The target was [ribosomal protein bS18]-alanine N-acetyltransferase from Shewanella.

Target sequence: MAHIASLAHSHPMSLSTIETCFGSLYTSIGVYLEGELQGFAILHQIFEDATLMDICIAPKSQGRGLGHLLLLHVIATACEGGAETLFLEVRESGVAAKALYIRDGFKETGRRKGYYKTEDGSEDAILMELHLSR

Starting nanobody binder, numbered sequentially: QLQLVESGGGLVQAGGSLRLSCTASGFTVYEGWFRQGPGKEREFVASIYVSSGNTYYADSVKGRFTISRDNAKNTLYLQMNSLKSEDTAVYYCAAARRGSSYSSDLELYWGKGTRVTVSS

Here is the predicted structure of the unmutated complex.
Amino acid sequence: MAHIASLAHSHPMSLSTIETCFGSLYTSIGVYLEGELQGFAILHQIFEDATLMDICIAPKSQGRGLGHLLLLHVIATACEGGAETLFLEVRESGVAAKALYIRDGFKETGRRKGYYKTEDGSEDAILMELHLSR
Amino acid sequence: QLQLVESGGGLVQAGGSLRLSCTASGFTVYEGWFRQGPGKEREFVASIYVSSGNTYYADSVKGRFTISRDNAKNTLYLQMNSLKSEDTAVYYCAAARRGSSYSSDLELYWGKGTRVTVSS
């Protein structure tokens, strides 16, 4: 799980952070094909507020189709848990991910300058929200 | 194990229509269609999230293709209208169900594919 996160992001969540995210307020969601992990997401929820903490698809996987599946399931899981808003942050350079989020109704609400550290310095985070009808 | 049984492929003239079907042997949370054209990678076409009925389409098929479900028959459909030569591909049914060990997990399944050939 952590290794797939590392391959999908330049600054992935650490293994200890992922283990902490498996607490009572966190839900991990994996997508499997023939027993092999294809991607995963981590959802945090307190009352009406949910946050997509991480979403990753293995480089060998089918790409945007699996990412969309996983995102739709995250949204449904948040709704089932009573969330009214789903928050996320995405790398400025994550053009494909941003397009997917916009297509599913997320709206850009802000920016954190230099939030992600990279080999060459840093990269901004784009803050996005989805308002849930249920 | 979830089984997916596809049908409806064939040869059709440009501008024509076809309807693909896929019957799942069990409960699913997500169903969709993907396609693989000659010399291309498999690409997303359309999907439906079963509980909400929400549908999604690739830009290349919006307005021409319609995904739908008959919940009583547990059958997924893809209505393909105004077909173009670029739509020639093997079309694959896909489905995800909740995992047996962890209900938040998804197990992904593919059909064997059905060929659609659009002649000019």

All structures and binding effects were computed, not measured.

The first mutant combined Y30W in CDR1 with D105E in CDR3. Binder Tyr30 had rested on target Leu69 and Leu72, while binder Asp105 touched target Gly30 and Tyr32 and hydrogen-bonded to the Gly30 backbone. In the prediction, the pair seemed favorable to binding, and this mutant became the parent. Trp30 kept only Leu69, and Glu105 only Tyr32. Binder Ser104 traded its backbone hydrogen bond with target His73 for one with the Gly30 backbone. These contacts did not readily explain the gain.

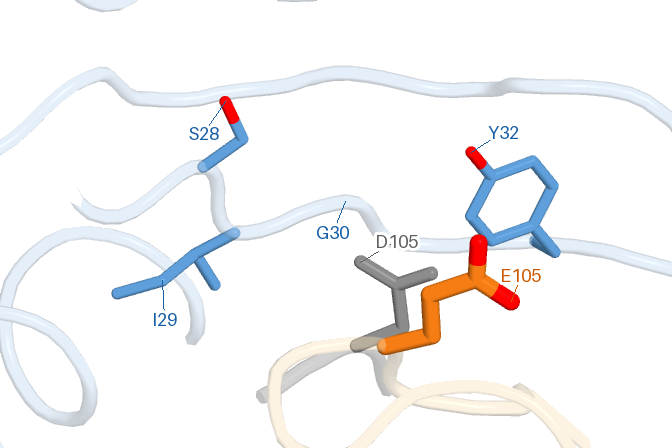
D105E near target Ser28, Ile29, Gly30 and Tyr32, with the old side chain gray, the new orange and target residues blue. These views use one predicted model apiece and draw its polar contacts as dashes; the description keeps to bonds found in a majority of the models.

Next came Y49F in CDR2 and Y102S in CDR3. Binder Tyr49 had lain against Leu72, His73 and Ala76 of a target helix, hydrogen-bonding to His73; binder Tyr102 had no lasting contact. After these changes, predicted affinity was far lower. No reliable bound arrangement emerged. Phenylalanine lacks tyrosine's hydroxyl, so losing that bond may have contributed.

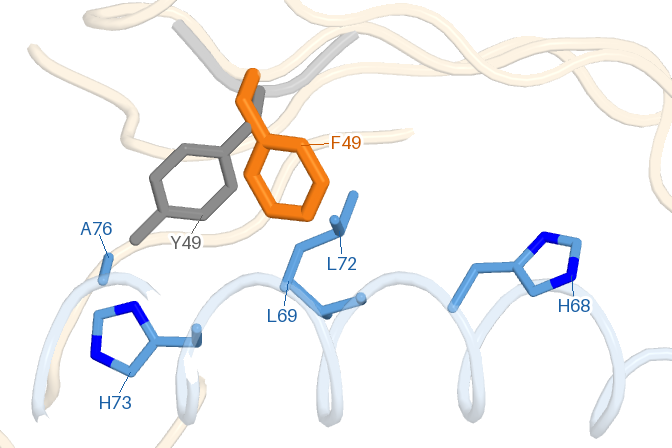
Y49F overlaid on the parent's pose, near target Leu72, His73 and Ala76.

S104V and L106I altered CDR3 where it ran along a target strand. Binder Ser104 had touched target Ile29 and paired backbones with Gly30. Binder Leu106 paired backbones with target Gly30 and Tyr32, its side chain nestled among Val31, Leu69 and His73. Modelled binding suffered greatly, and without a trustworthy structure, neither change could be singled out.

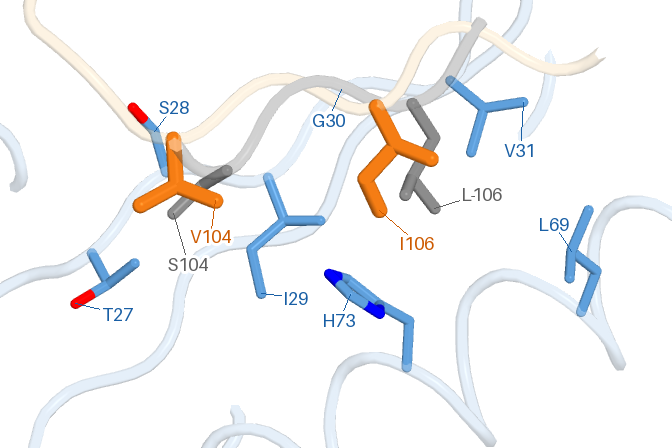
S104V and L106I near target Ile29, Gly30, Val31, Leu69 and His73.

L106I was then made alone, at the leucine bridging the target's strand and helix. Set against the parent, its predicted binding was inferior. Ile106 retained the backbone bonds but lost target Leu69, although binder Leu108 gained target Leu33. Isoleucine branches closer to the backbone and probably reached the helix less well. The milder loss suggested that S104V had added harm in the double mutant.

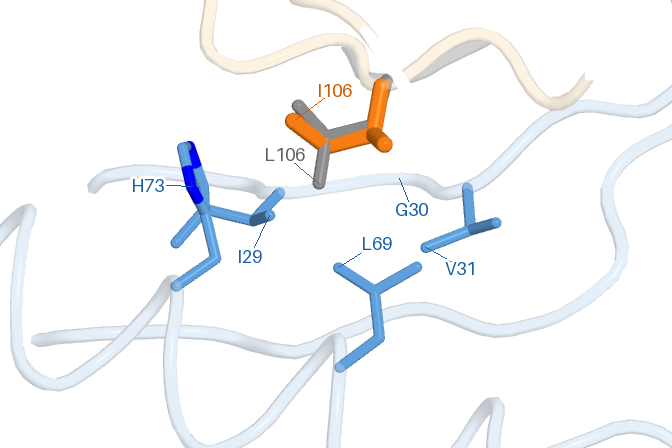
L106I near target Val31, Leu69 and His73.

Y49F with E107W removed the hydroxyl bonded to target His73 and replaced a glutamate that only grazed target Tyr32. This mutant's computed affinity decreased sharply. It could not be placed reliably, leaving both the missing hydroxyl and the added bulk as possible causes.

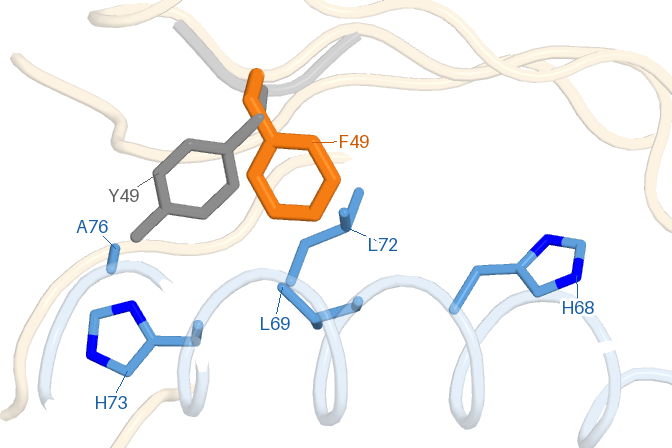
Y49F overlaid on the parent's pose, near target Leu72, His73 and Ala76.

Y49F and L106F changed two binder residues that both touched target His73. Together they appeared to impair predicted binding severely. The new contacts were uncertain, but a rigid ring may have fitted poorly in the leucine's space.

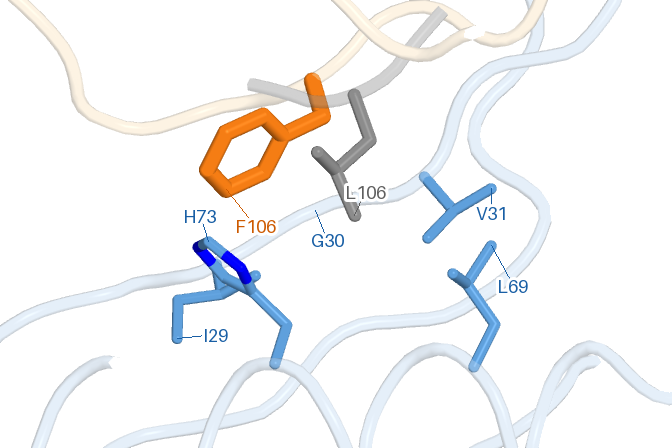
L106F near target Val31, Leu69 and His73.

Another mutant joined Y56A to L106I on the strand-pairing loop. Binder Tyr56, just beyond CDR2, had leaned on target Leu72, Arg103 and Asp104. In the parent, these changes seemed highly unfavorable to modelled binding. No dependable complex resulted. The loss exceeded that from L106I alone, suggesting that the aromatic ring supplied packing that alanine could not.

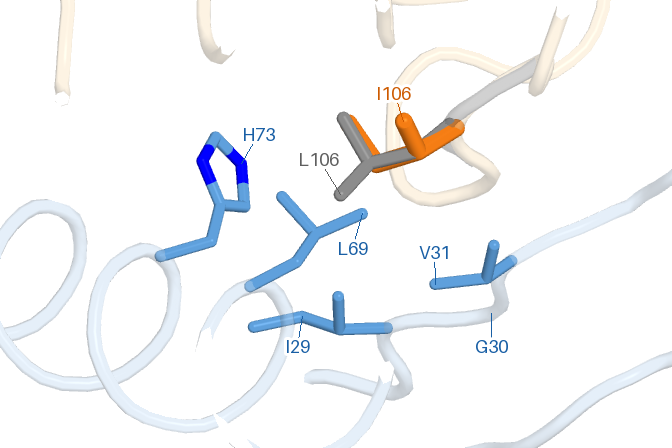
L106I overlaid on the parent's pose, near target Val31, Leu69 and His73.

S104Q lengthened the residue beside target Ile29 and Gly30. Afterward, predicted affinity was about the same, and the parent was retained. Gln104 preserved those contacts, reached target Thr27 and hydrogen-bonded to His73. The cost of immobilizing a longer side chain may have offset these additions.

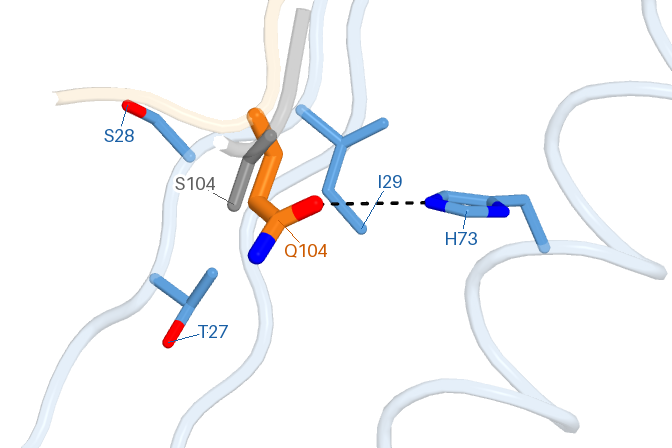
S104Q near target Thr27, Ser28, Ile29 and His73.

R98F and L106T replaced a CDR3 arginine salt-bridged to target Glu80 and the leucine against target Val31, Leu69 and His73. Computed binding suffered heavily. No clear binding mode was found. Threonine was probably too short and polar for the leucine's site, and the lost charge may also have mattered.

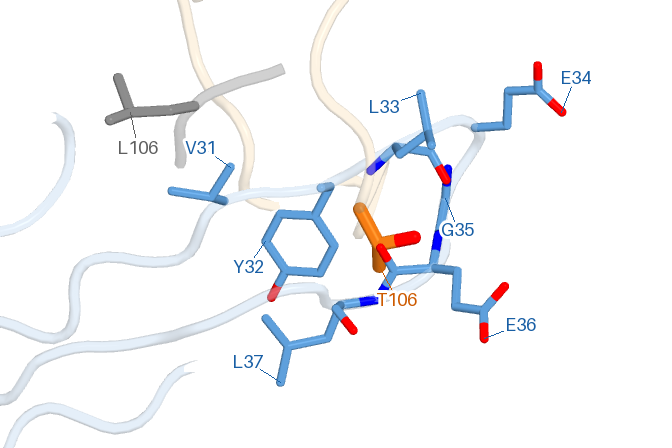
L106T overlaid on the parent's pose, with target Val31, Tyr32 and Leu33.

S101R and S104N changed two CDR3 serines, the first without a steady partner and the second beside target Ile29 and Gly30. Compared with the parent, predicted binding was essentially indistinguishable, and neither change was kept. Arg101 found no partner either. Asn104 kept the Gly30 pairing and exchanged Ile29 packing for a hydrogen bond to the target Ser28 backbone, perhaps an even trade.

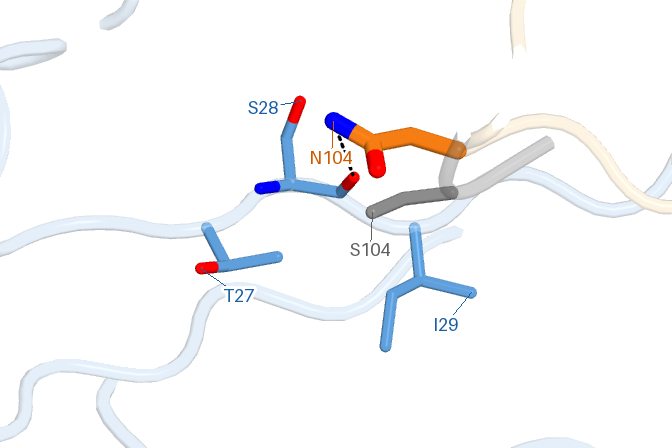
S104N near target Thr27, Ser28 and Ile29.

L108Y replaced a CDR3 leucine that sat against target Val31 and Leu66 and paired backbones with Tyr32. The mutant's expected affinity decreased greatly. Its placement was unresolved, but tyrosine was plausibly too large or polar for this hydrophobic spot.

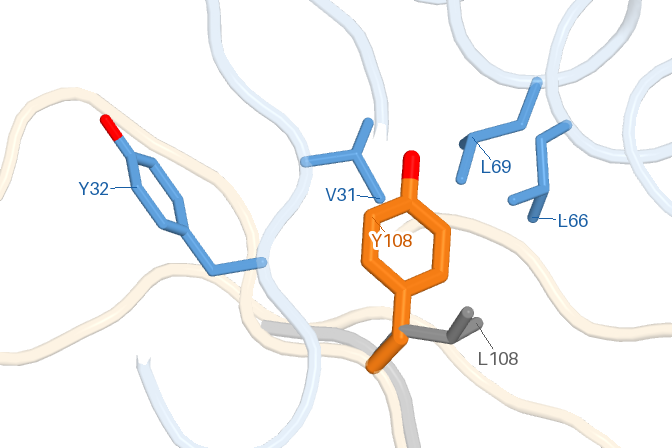
L108Y overlaid on the parent's pose, near target Val31, Tyr32 and Leu66.

Y49F, at the contact with target His73, was next paired with S101R, at a serine lacking stable contacts. The combination appeared to impair modelled binding badly, and it yielded no credible complex. Because S101R had been tolerated alongside S104N, the lost hydroxyl was the likelier cause.

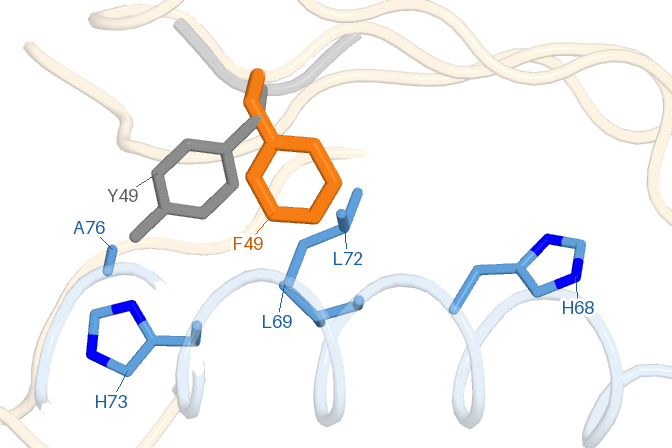
Y49F overlaid on the parent's pose, near target Leu72, His73 and Ala76.

A96I enlarged an alanine at the base of CDR3 that touched target Leu69. The change seemed strongly unfavorable to predicted binding. No reliable structure showed why, but a space suited to a methyl group probably could not hold isoleucine.

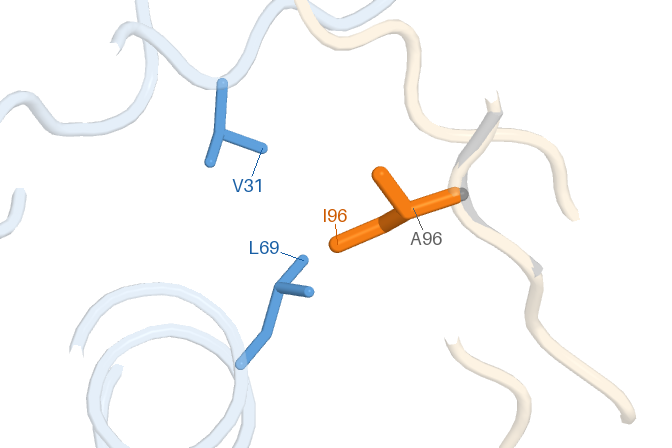
A96I overlaid on the parent's pose, near target Val31 and Leu69.

Y49N and R98N replaced the ring on target Leu72, His73 and Ala76 and the charge facing target Glu80. After both changes, computed affinity was much lower. The contacts could not be established, though asparagine presumably covered less of the helix than tyrosine and could form no salt bridge.

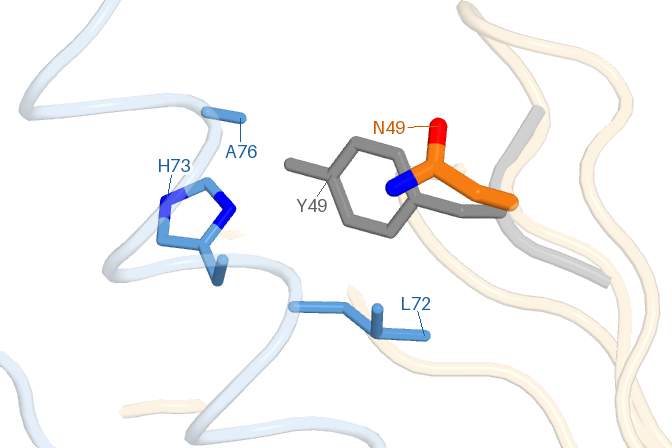
Y49N overlaid on the parent's pose, near target Leu72, His73 and Ala76.

Y49N and Y56W altered two tyrosines that shared target Leu72. Predicted binding suffered severely, with no convincing bound geometry. Losing the ring of binder Tyr49 might have sufficed, so the tryptophan's own effect remained unknown.

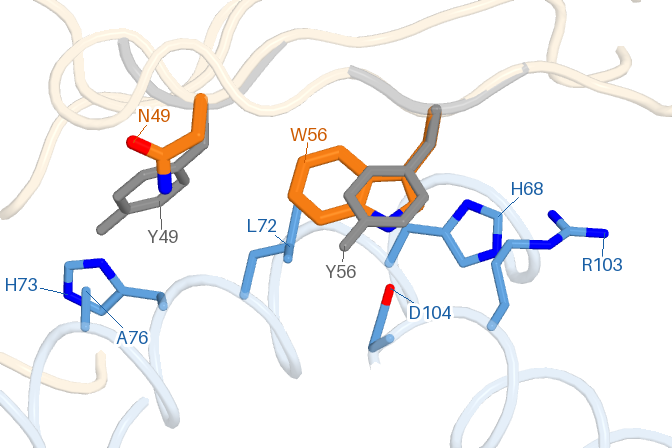
Y49N and Y56W overlaid on the parent's pose, near target Leu72, His73, Arg103 and Asp104.

G99L and E105S changed a CDR3 glycine without persistent contacts and the glutamate resting on target Tyr32. Set against the parent, this mutant's predicted binding was superior, and it became the new parent. Leu99 took over the Tyr32 contact, while Ser105 touched target Gly30 and hydrogen-bonded to its backbone, as the original aspartate had. The backbone bond of binder Ser104 returned from target Gly30 to His73. Leucine may have suited the aromatic ring better than glutamate did, but neither change was tested alone.

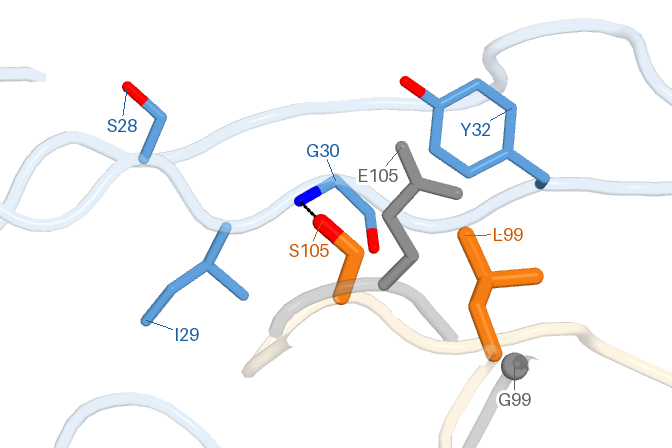
G99L and E105S near target Ser28, Ile29, Gly30 and Tyr32.

S104Q was tried in this parent, where the serine touched target Ile29 and bonded through its backbone to His73. The mutant's predicted affinity increased, and the change was kept. Gln104 preserved both contacts, added packing against target Thr27 and Thr77, and made new hydrogen bonds to His73 and Thr77. Binder Leu106 regained target Leu69, binder Tyr56 shifted from target Leu72 to Arg103, and binder Arg98 lost its salt bridge to target Glu80. Since S104Q had earlier been neutral, G99L and E105S may have positioned the loop to make use of glutamine's reach.

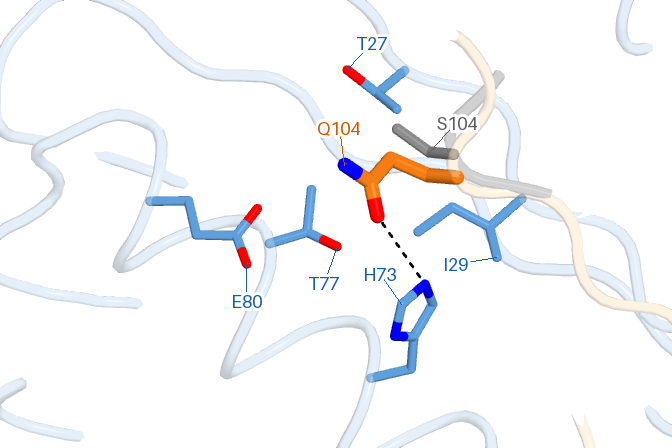
S104Q near target Thr27, Ile29, His73, Thr77 and Glu80.

That mutant was the best overall, carrying Y30W, G99L, S104Q and D105S relative to the start. It was predicted to bind far better than the starting design, with moderate confidence in the modelled interface.

Final sequence: QLQLVESGGGLVQAGGSLRLSCTASGFTVWEGWFRQGPGKEREFVASIYVSSGNTYYADSVKGRFTISRDNAKNTLYLQMNSLKSEDTAVYYCAAARRLSSYSQSLELYWGKGTRVTVSS

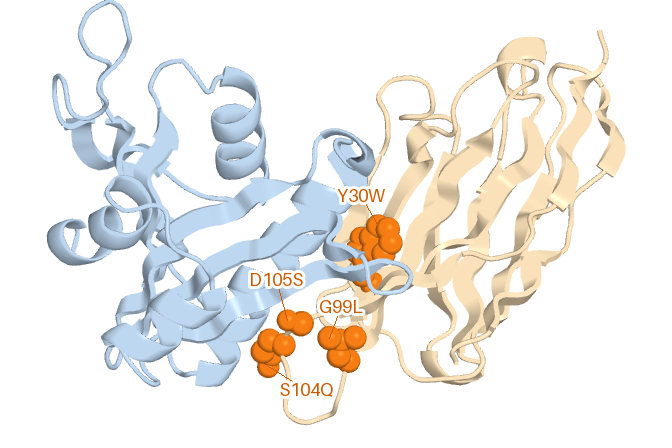
The final complex, with the target pale blue, the binder pale orange and side chains differing from the start as orange spheres.

The predictions favored a binder whose CDR3 paired backbones with target Gly30 and Tyr32 while its side chains covered the neighboring helix. Binder positions 106 and 108 did best with leucine, and 96 with a small alanine. Tyrosine was preferred at binder 49, apparently for both its ring and its hydroxyl, and at 56, although neither was changed alone. Binder Leu99 against target Tyr32, together with a small polar Ser105, was favored, and in that setting so was binder Gln104 reaching target His73 and Thr77. Binder Trp30 on target Leu69 was compatible with this arrangement, and the salt bridge to target Glu80 appeared dispensable. The predictions argued against isoleucine at binder 96 or 106 and tyrosine at 108. With less certainty, because these came only in pairs, they also disfavored phenylalanine or threonine at 106, valine at 104, alanine at 56, and phenylalanine or asparagine at 49.